Mutations in a minibinder against TusB

The target is the sulfurtransferase complex subunit TusB from Oceanospirillales: MTTLHLINKTPSESTALGDSLATLSEGDALLLIENGVYAAMPAYAEHFTRLPRTIQCYLLNNDALARGLNDLNPDFAAIDYDGFVELSCRYSKVVSWF

The starting design is a minibinder of 93 residues: GAEDLARRMIELARRGGLKPEDLRPLDVPDSPASEEERRRILRTAAALYLMFREKHGKEGAARALEVLLSARAPALGLSQEQIRALVEMVRAN

Predicted structure:
Amino acid sequence: MTTLHLINKTPSESTALGDSLATLSEGDALLLIENGVYAAMPAYAEHFTRLPRTIQCYLLNNDALARGLNDLNPDFAAIDYDGFVELSCRYSKVVSWF
Amino acid sequence: GAEDLARRMIELARRGGLKPEDLRPLDVPDSPASEEERRRILRTAAALYLMFREKHGKEGAARALEVLLSARAPALGLSQEQIRALVEMVRAN
Repeated sequence: MTTLHLINKTPSESTALGDSLATLSEGDALLLIENGVYAAMPAYAEHFTRLPRTIQCYLLNNDALARGLNDLNPDFAAIDYDGFVELSCRYSKVVSWF
Repeated sequence: GAEDLARRMIELARRGGLKPEDLRPLDVPDSPASEEERRRILRTAAALYLMFREKHGKEGAARALEVLLSARAPALGLSQEQIRALVEMVRAN
């Protein structure tokens, strides 16, 4: 069973990112939406350096563009809403860390 | 109730047409949004459901709809339970 973990808050305003990272299991994925996309900024890169290779990291590009963000952590695959729907179908369970 | 809101969501999406910009993200505060902003959020969510239902099936589209609305619950002034009920009504129609 694999889980898609969603984060919608900045690392500075909530423990959601840290809590989700501590809960990840092999084959899980992380998706940053809304203010969560700030976690893909270089300043937060250390949170992700020790993740297992089986963990896939995504961000919703629409939210990054709305916030004027560029030059984000390349380990995060930028996806659009079509990709968002596909991810929601791909994983057995979706957990929102809101 | 949830039935009335679901019907309004569908109607808003149909009235405005389904355009790529209808899928743009919203800067959504942690507090209740204006009526206009709530309508836009609901219209975007309904548009997403209608556009992708054919490709991903009703269950996949409904899962994505629930996630989208749950992320925006404070702005909508809705609880997670109300959102779940809304999604079930939209899926049924």

The site on TusB includes a helix bearing Tyr81, Asp82, Phe84, Val85, Ser88 and Cys89, and the strand residues Leu6, Val94 and Ser96. It also takes in polar and charged residues such as Asn8, Lys9, Glu13, Glu34, Asn35 and Arg67. All structures and outcomes here come from computation, not measurement.

Each design is compared with the working design, the best so far. At first this is the starting design, which cannot be placed reliably on the target.

Q: Binder Phe52, in helix 2, has no established contacts. Which way does predicted affinity move with F52R?

A: Downward. Exchanging an aromatic ring for a charge may cost hydrophobic packing, but the variant has no dependable pose to confirm this.

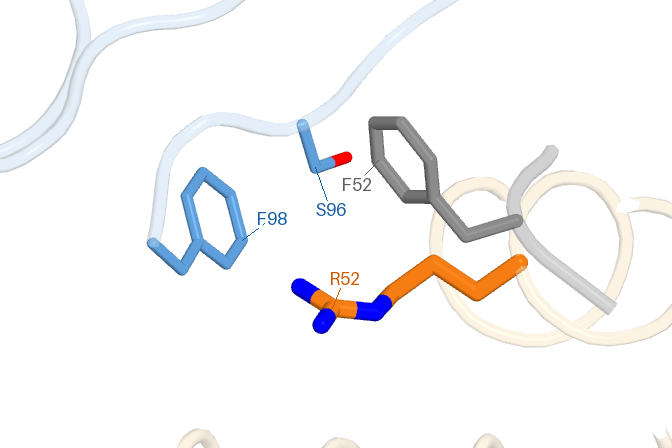
F52R near target Ser96 and Phe98, with the old binder laid onto the new pose, the old side chain gray, the new one orange and target residues blue. In every panel, a dashed line is a polar contact in that particular model; the discussion ignores those that don't recur across predictions.

Q: The partners of binder Val67, in helix 3, are unknown. Would V67Y be a gain or a loss for binding?

A: A predicted loss. Tyrosine is much bulkier, but the placement remains uncertain and contacts offer no explanation.

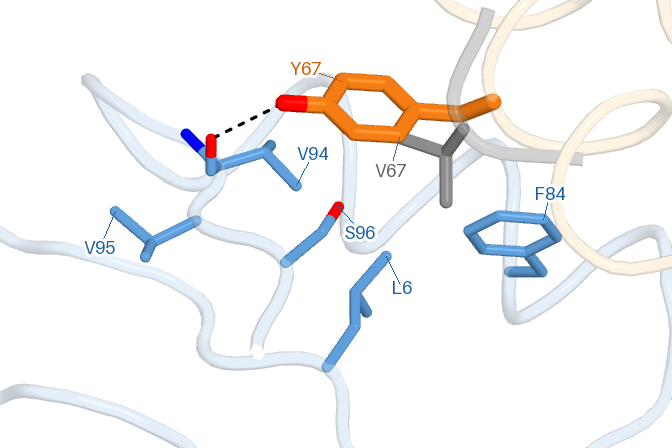
V67Y with target Leu6, Phe84, Val94, Val95 and Ser96.

Q: V67S replaces the same unplaced valine with a small polar residue. Is it worth synthesizing if the goal is tighter binding?

A: No, it is expected to bind worse. The pose is still unsettled, though excess bulk cannot explain both serine and tyrosine.

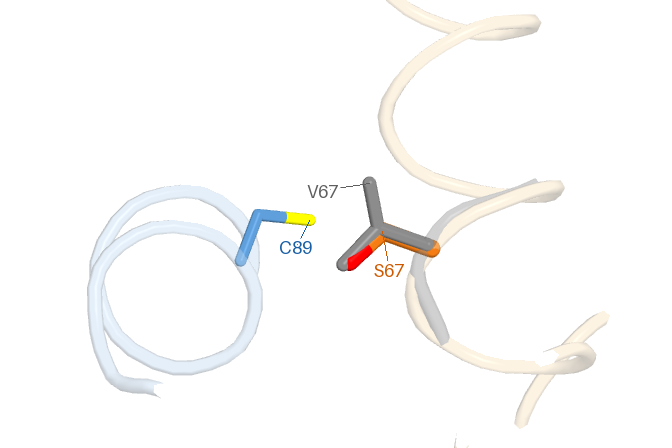
V67S near target Cys89, with the old binder laid onto the new pose.

Q: The budget covers only variants that improve binding. Does H56N qualify, at a binder histidine in helix 2 with no reliable contacts?

A: It doesn't; predicted binding goes down. Asparagine is polar but lacks the ring, and the model is too uncertain to show whether that matters.

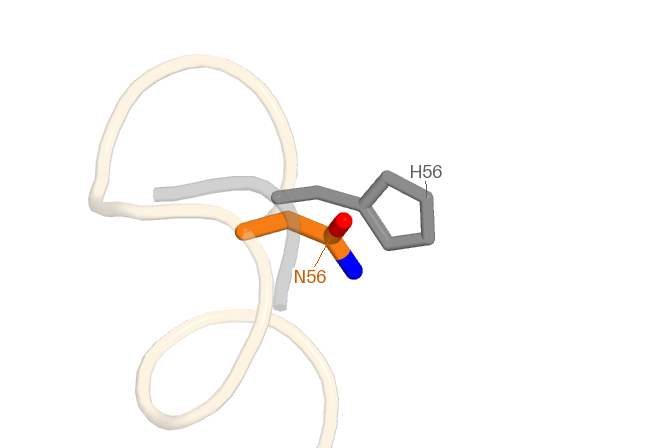
H56N, with the old binder laid onto the new pose and no target residue close enough to draw.

Q: Binder Gln82, in helix 4, has no known target partner. What is the impact of Q82E on binding strength?

A: Predicted strength is about the same. The mutation adds a negative charge with little change in shape, leaves the pose unresolved and is not kept.

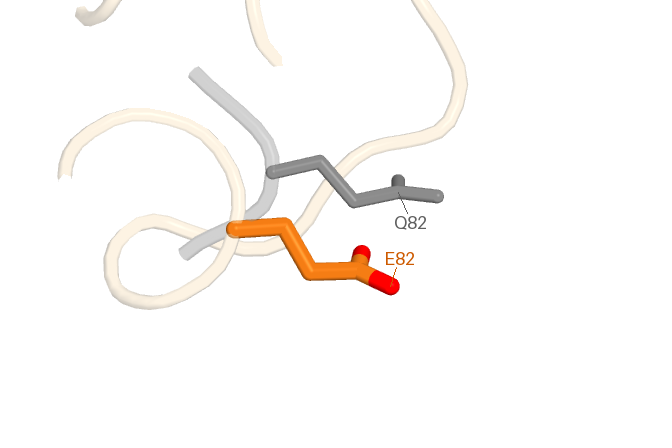
Q82E, with no target residue close enough to draw.

Q: The contacts of binder Lys55, in helix 2, cannot be assigned. Would the binder bind better or worse after K55S?

A: Worse, according to the prediction. A long, positive side chain is lost, but no trustworthy pose ties this to an interaction.

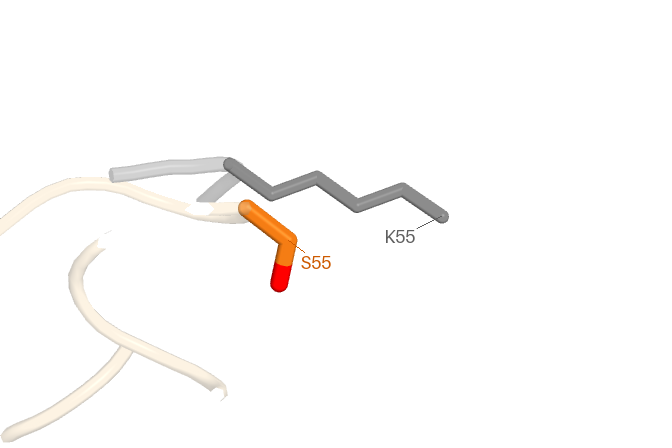
K55S, with the old binder laid onto the new pose and no target residue within drawing range.

Q: V67M puts a longer, flexible side chain at binder Val67, whose partners remain undefined. Which way does predicted affinity move?

A: Downward, again without a reliable placement. Since tyrosine, serine and methionine all trail valine, its compact, branched shape may matter along with its hydrophobicity.

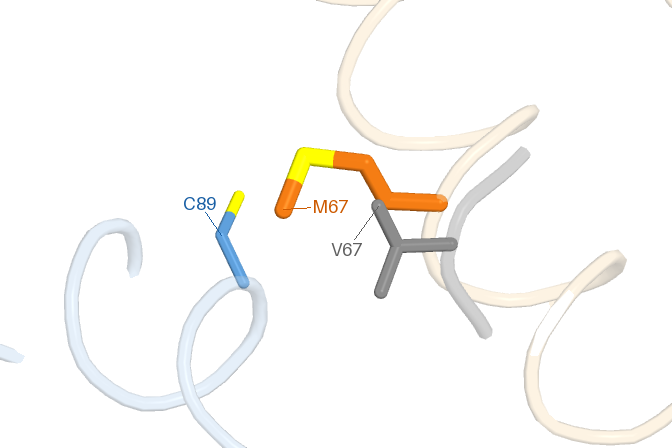
V67M near target Cys89, with the old binder laid onto the new pose.

Q: Binder Leu68, in helix 3, has no dependable contacts. Would L68A be a gain or a loss for binding?

A: A predicted loss. Trimming leucine may remove packing within the binder or against the target, and the uncertain pose cannot say which. The starting sequence remains the working design.

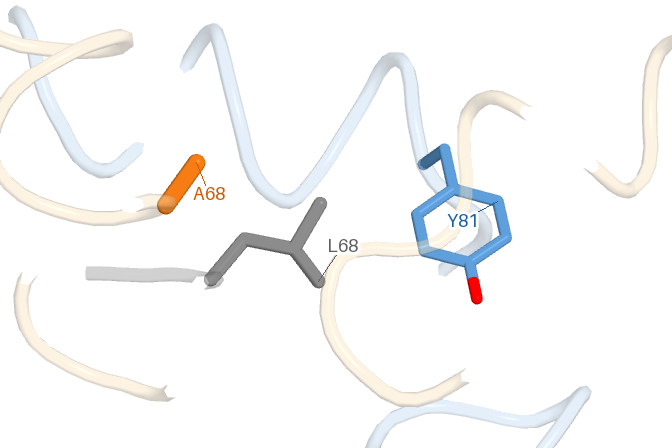
L68A with target Tyr81.

Q: Binder Ser70, in helix 3, has no assigned partner. Is S70Y worth synthesizing for tighter binding?

A: Yes, likely so; the predicted gain is large. The binder now takes a well-defined position, with Tyr70 resting against target Val94. The ring may help settle it by covering this hydrophobic strand residue. S70Y enters the working design.

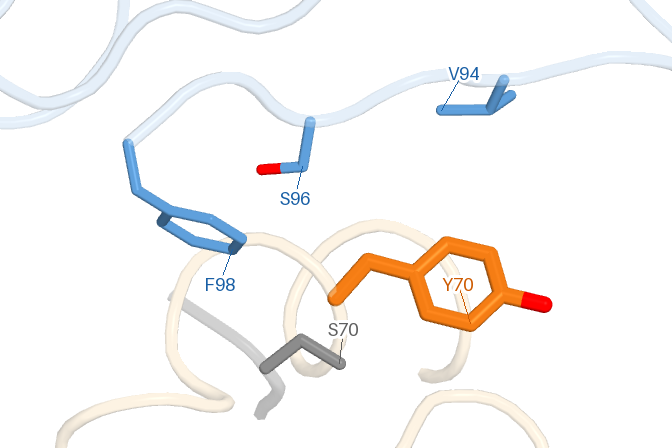
S70Y with target Val94, Ser96 and Phe98.

Q: Binder Gly60, in helix 3, only grazes target Val85 and Cys89. If only improved binders are funded, does G60K qualify?

A: It qualifies; predicted binding goes up. Lys60 lies against target Cys89, probably using its hydrocarbon stem to fill space that glycine leaves empty. Replacing glycine may also steady the helix. G60K is carried forward with S70Y.

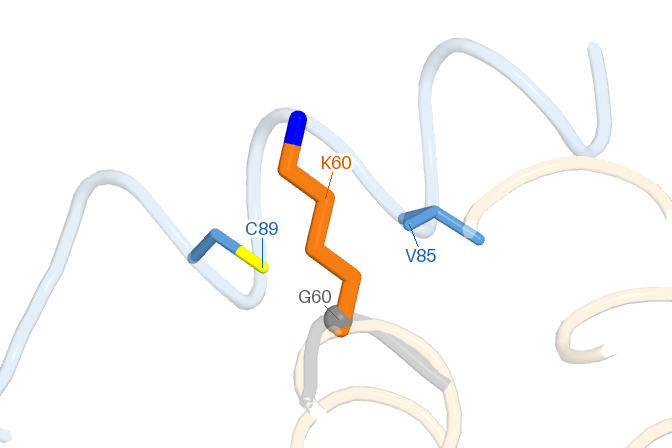
G60K with target Val85 and Cys89.

Q: Binder Thr44, in helix 2, makes no consistent contact with the target. How does T44Q affect binding strength?

A: Predicted strength increases. Gln44 just brushes target Tyr81, a contact too light to explain the gain with confidence. Glutamine also suits a helix better than the branched threonine, which may contribute. T44Q joins the working design.

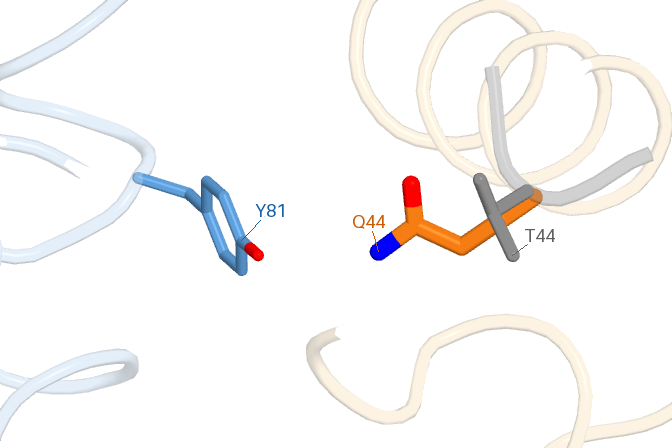
T44Q with target Tyr81.

Q: Binder Asp30, in a loop, rests against target Lys9 and near the like charge of target Glu13. Would binding be better or worse after D30E?

A: Neither; it is predicted to be similar. Glu30 keeps both neighbours, so the extra length apparently leaves the balance of attraction and repulsion intact. Asp30 stays.

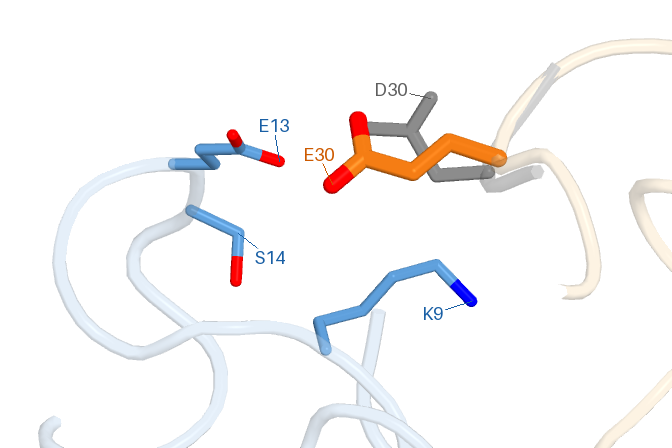
D30E with target Lys9, Glu13 and Ser14.

Q: In the current working design, binder Tyr70 only skims target Ser96 and Phe98. Which way does predicted affinity move with Y70S, which restores the starting residue?

A: Upward. Ser70 forms a hydrogen bond to target Ser96. Tyrosine was favored before Lys60 and Gln44 arrived, but with them present it no longer sits against target Val94. A plausible reading is that the ring helps a poorly anchored binder, while a small hydrogen-bonding group fits better once the pose is held elsewhere. Y70S is kept.

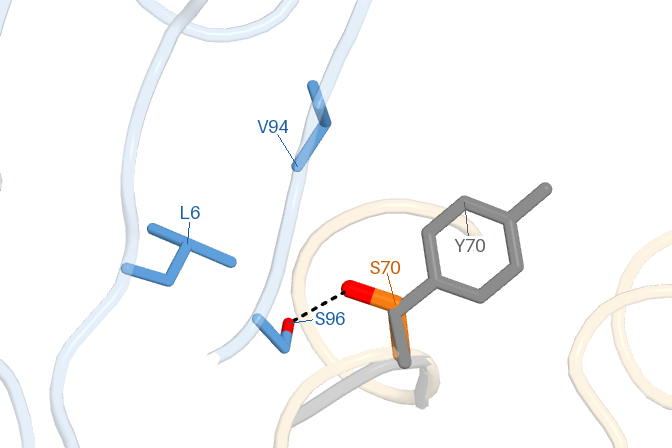
Y70S with target Leu6, Val94 and Ser96.

Q: Binder Arg72, in helix 3, forms a salt bridge with target Glu34. Would R72Y be a gain or a loss for binding?

A: A predicted loss. Tyr72 lies against Glu34 and hydrogen-bonds to it, but cannot pair with its charge. Neighbouring binder Ala71 also loses its packing against target Asn8 and its backbone hydrogen bond to target Ser96. The neutral contact seems a poor substitute for the salt bridge.

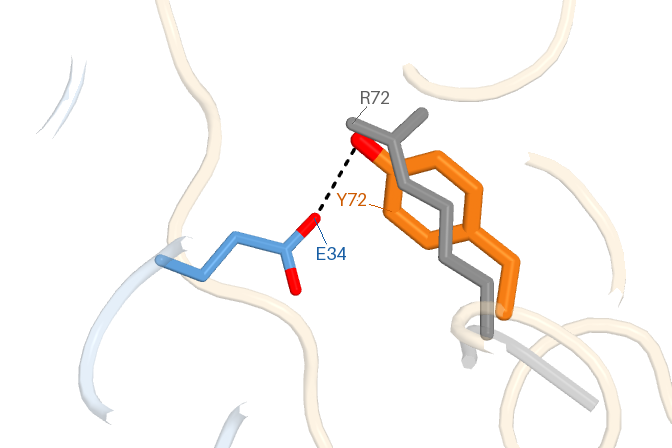
R72Y with target Glu34.

Q: R72F puts a nonpolar ring in place of that same arginine, the partner of target Glu34. Is it worth synthesizing for tighter binding?

A: No, it is expected to bind far worse. Phe72 hardly reaches Glu34. Binder Leu26 loses its backbone hydrogen bond to target Arg67, and binder Val28 and Ala71 lose their packing against target Glu34 and Asn8, respectively. With neither a charge nor a hydroxyl, phenylalanine offers the carboxylate little, which may explain the larger drop. Arg72 stays.

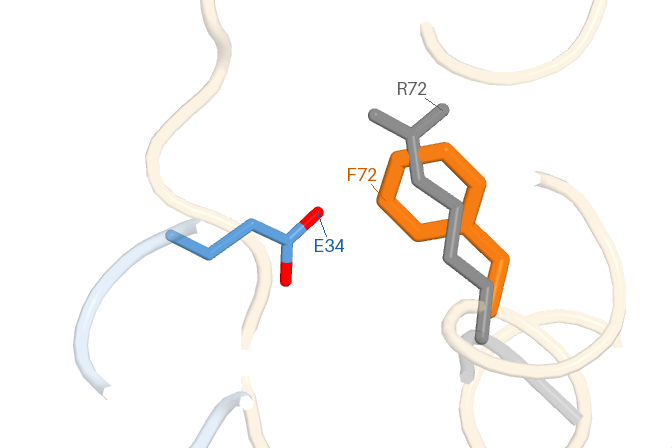
R72F with target Glu34.

Q: Binder Leu48, in helix 2, sits against target Tyr81. On a budget reserved for improvements, does L48S qualify?

A: It doesn't; predicted binding falls sharply. Ser48 has no lasting target contact. Binder Lys55 gains packing against target Asp82, but the binder loop residues Pro25, Leu26 and Asp27 lose their respective contacts with target Ala66, Arg67 and Asn35. Leucine on the aromatic ring probably supports the alignment of the wider interface, and it is retained.

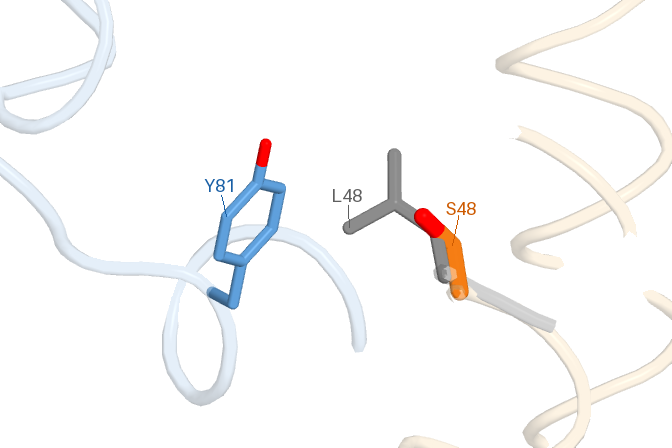
L48S with target Tyr81.

Q: Binder Lys60 lies against target Cys89. What does K60Q do to binding strength?

A: Predicted strength is essentially unaffected. Gln60 meets Cys89 in the same way, suggesting that a side chain long enough to pack matters more here than a positive charge. The working design keeps Lys60.

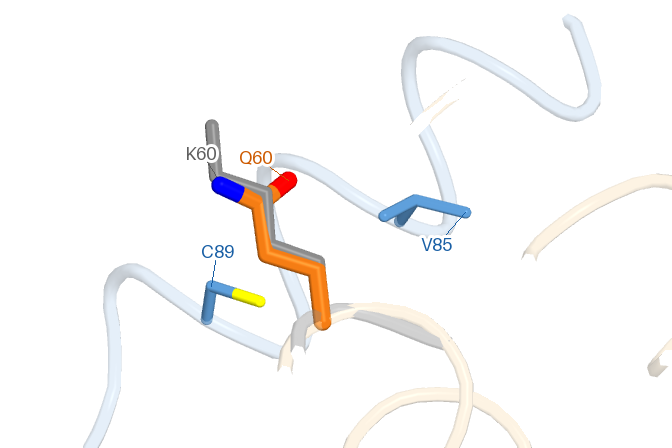
K60Q with target Val85 and Cys89.

The best design overall carries T44Q and G60K, with position 70 back at serine. It ranks far above the start and has a confidently predicted interface. Its sequence is: GAEDLARRMIELARRGGLKPEDLRPLDVPDSPASEEERRRILRQAAALYLMFREKHGKEKAARALEVLLSARAPALGLSQEQIRALVEMVRAN

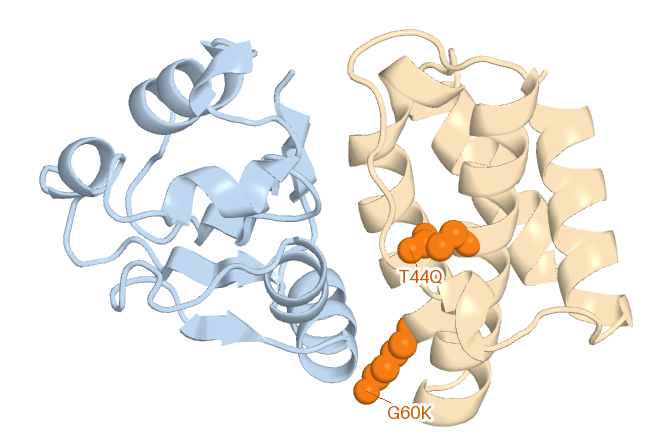
The whole final complex, with the target pale blue, the binder pale orange and the side chains that differ from the start as orange spheres.

The predictions favor a binder that covers the target's helix with hydrophobic side chains. Binder Leu48, Met51 and Phe52 meet target Tyr81, while binder Phe52, Ala64, Val67 and Leu68 gather around target Phe84. Val67 also reaches target Leu6, Ser88 and Val94. Position 48 favors leucine over serine by a wide margin. Phenylalanine at 52, compact valine at 67 and leucine at 68 also outrank their alternatives, although those comparisons lack reliable poses.

Around this core, the predictions favor matched polar partners. Binder Arg72 supplies a positive charge for target Glu34, and binder Lys55 and His56 engage target Asp82 through a salt bridge and a hydrogen bond. Other modelled contacts are untested by mutation: binder Arg63 hydrogen-bonds to the backbone of target Ser88, Tyr91 and Ser92, binder Ala71 makes backbone hydrogen bonds with target Asn8 and Ser96, and the binder loop from Pro25 to Val28 meets target Ala66, Arg67, Asn35 and Glu34.

Elsewhere on the binder, the favored choices are lysine or glutamine at 60, glutamine at 44 and, with Lys60 and Gln44 in place, serine at 70. Position 30 accepts either acidic residue. The predictions argue against shrinking the core leucines, putting arginine at 52, replacing Val67 with tyrosine, serine or methionine, shortening the partners of target Asp82, or trading the Arg72 salt bridge for an aromatic ring.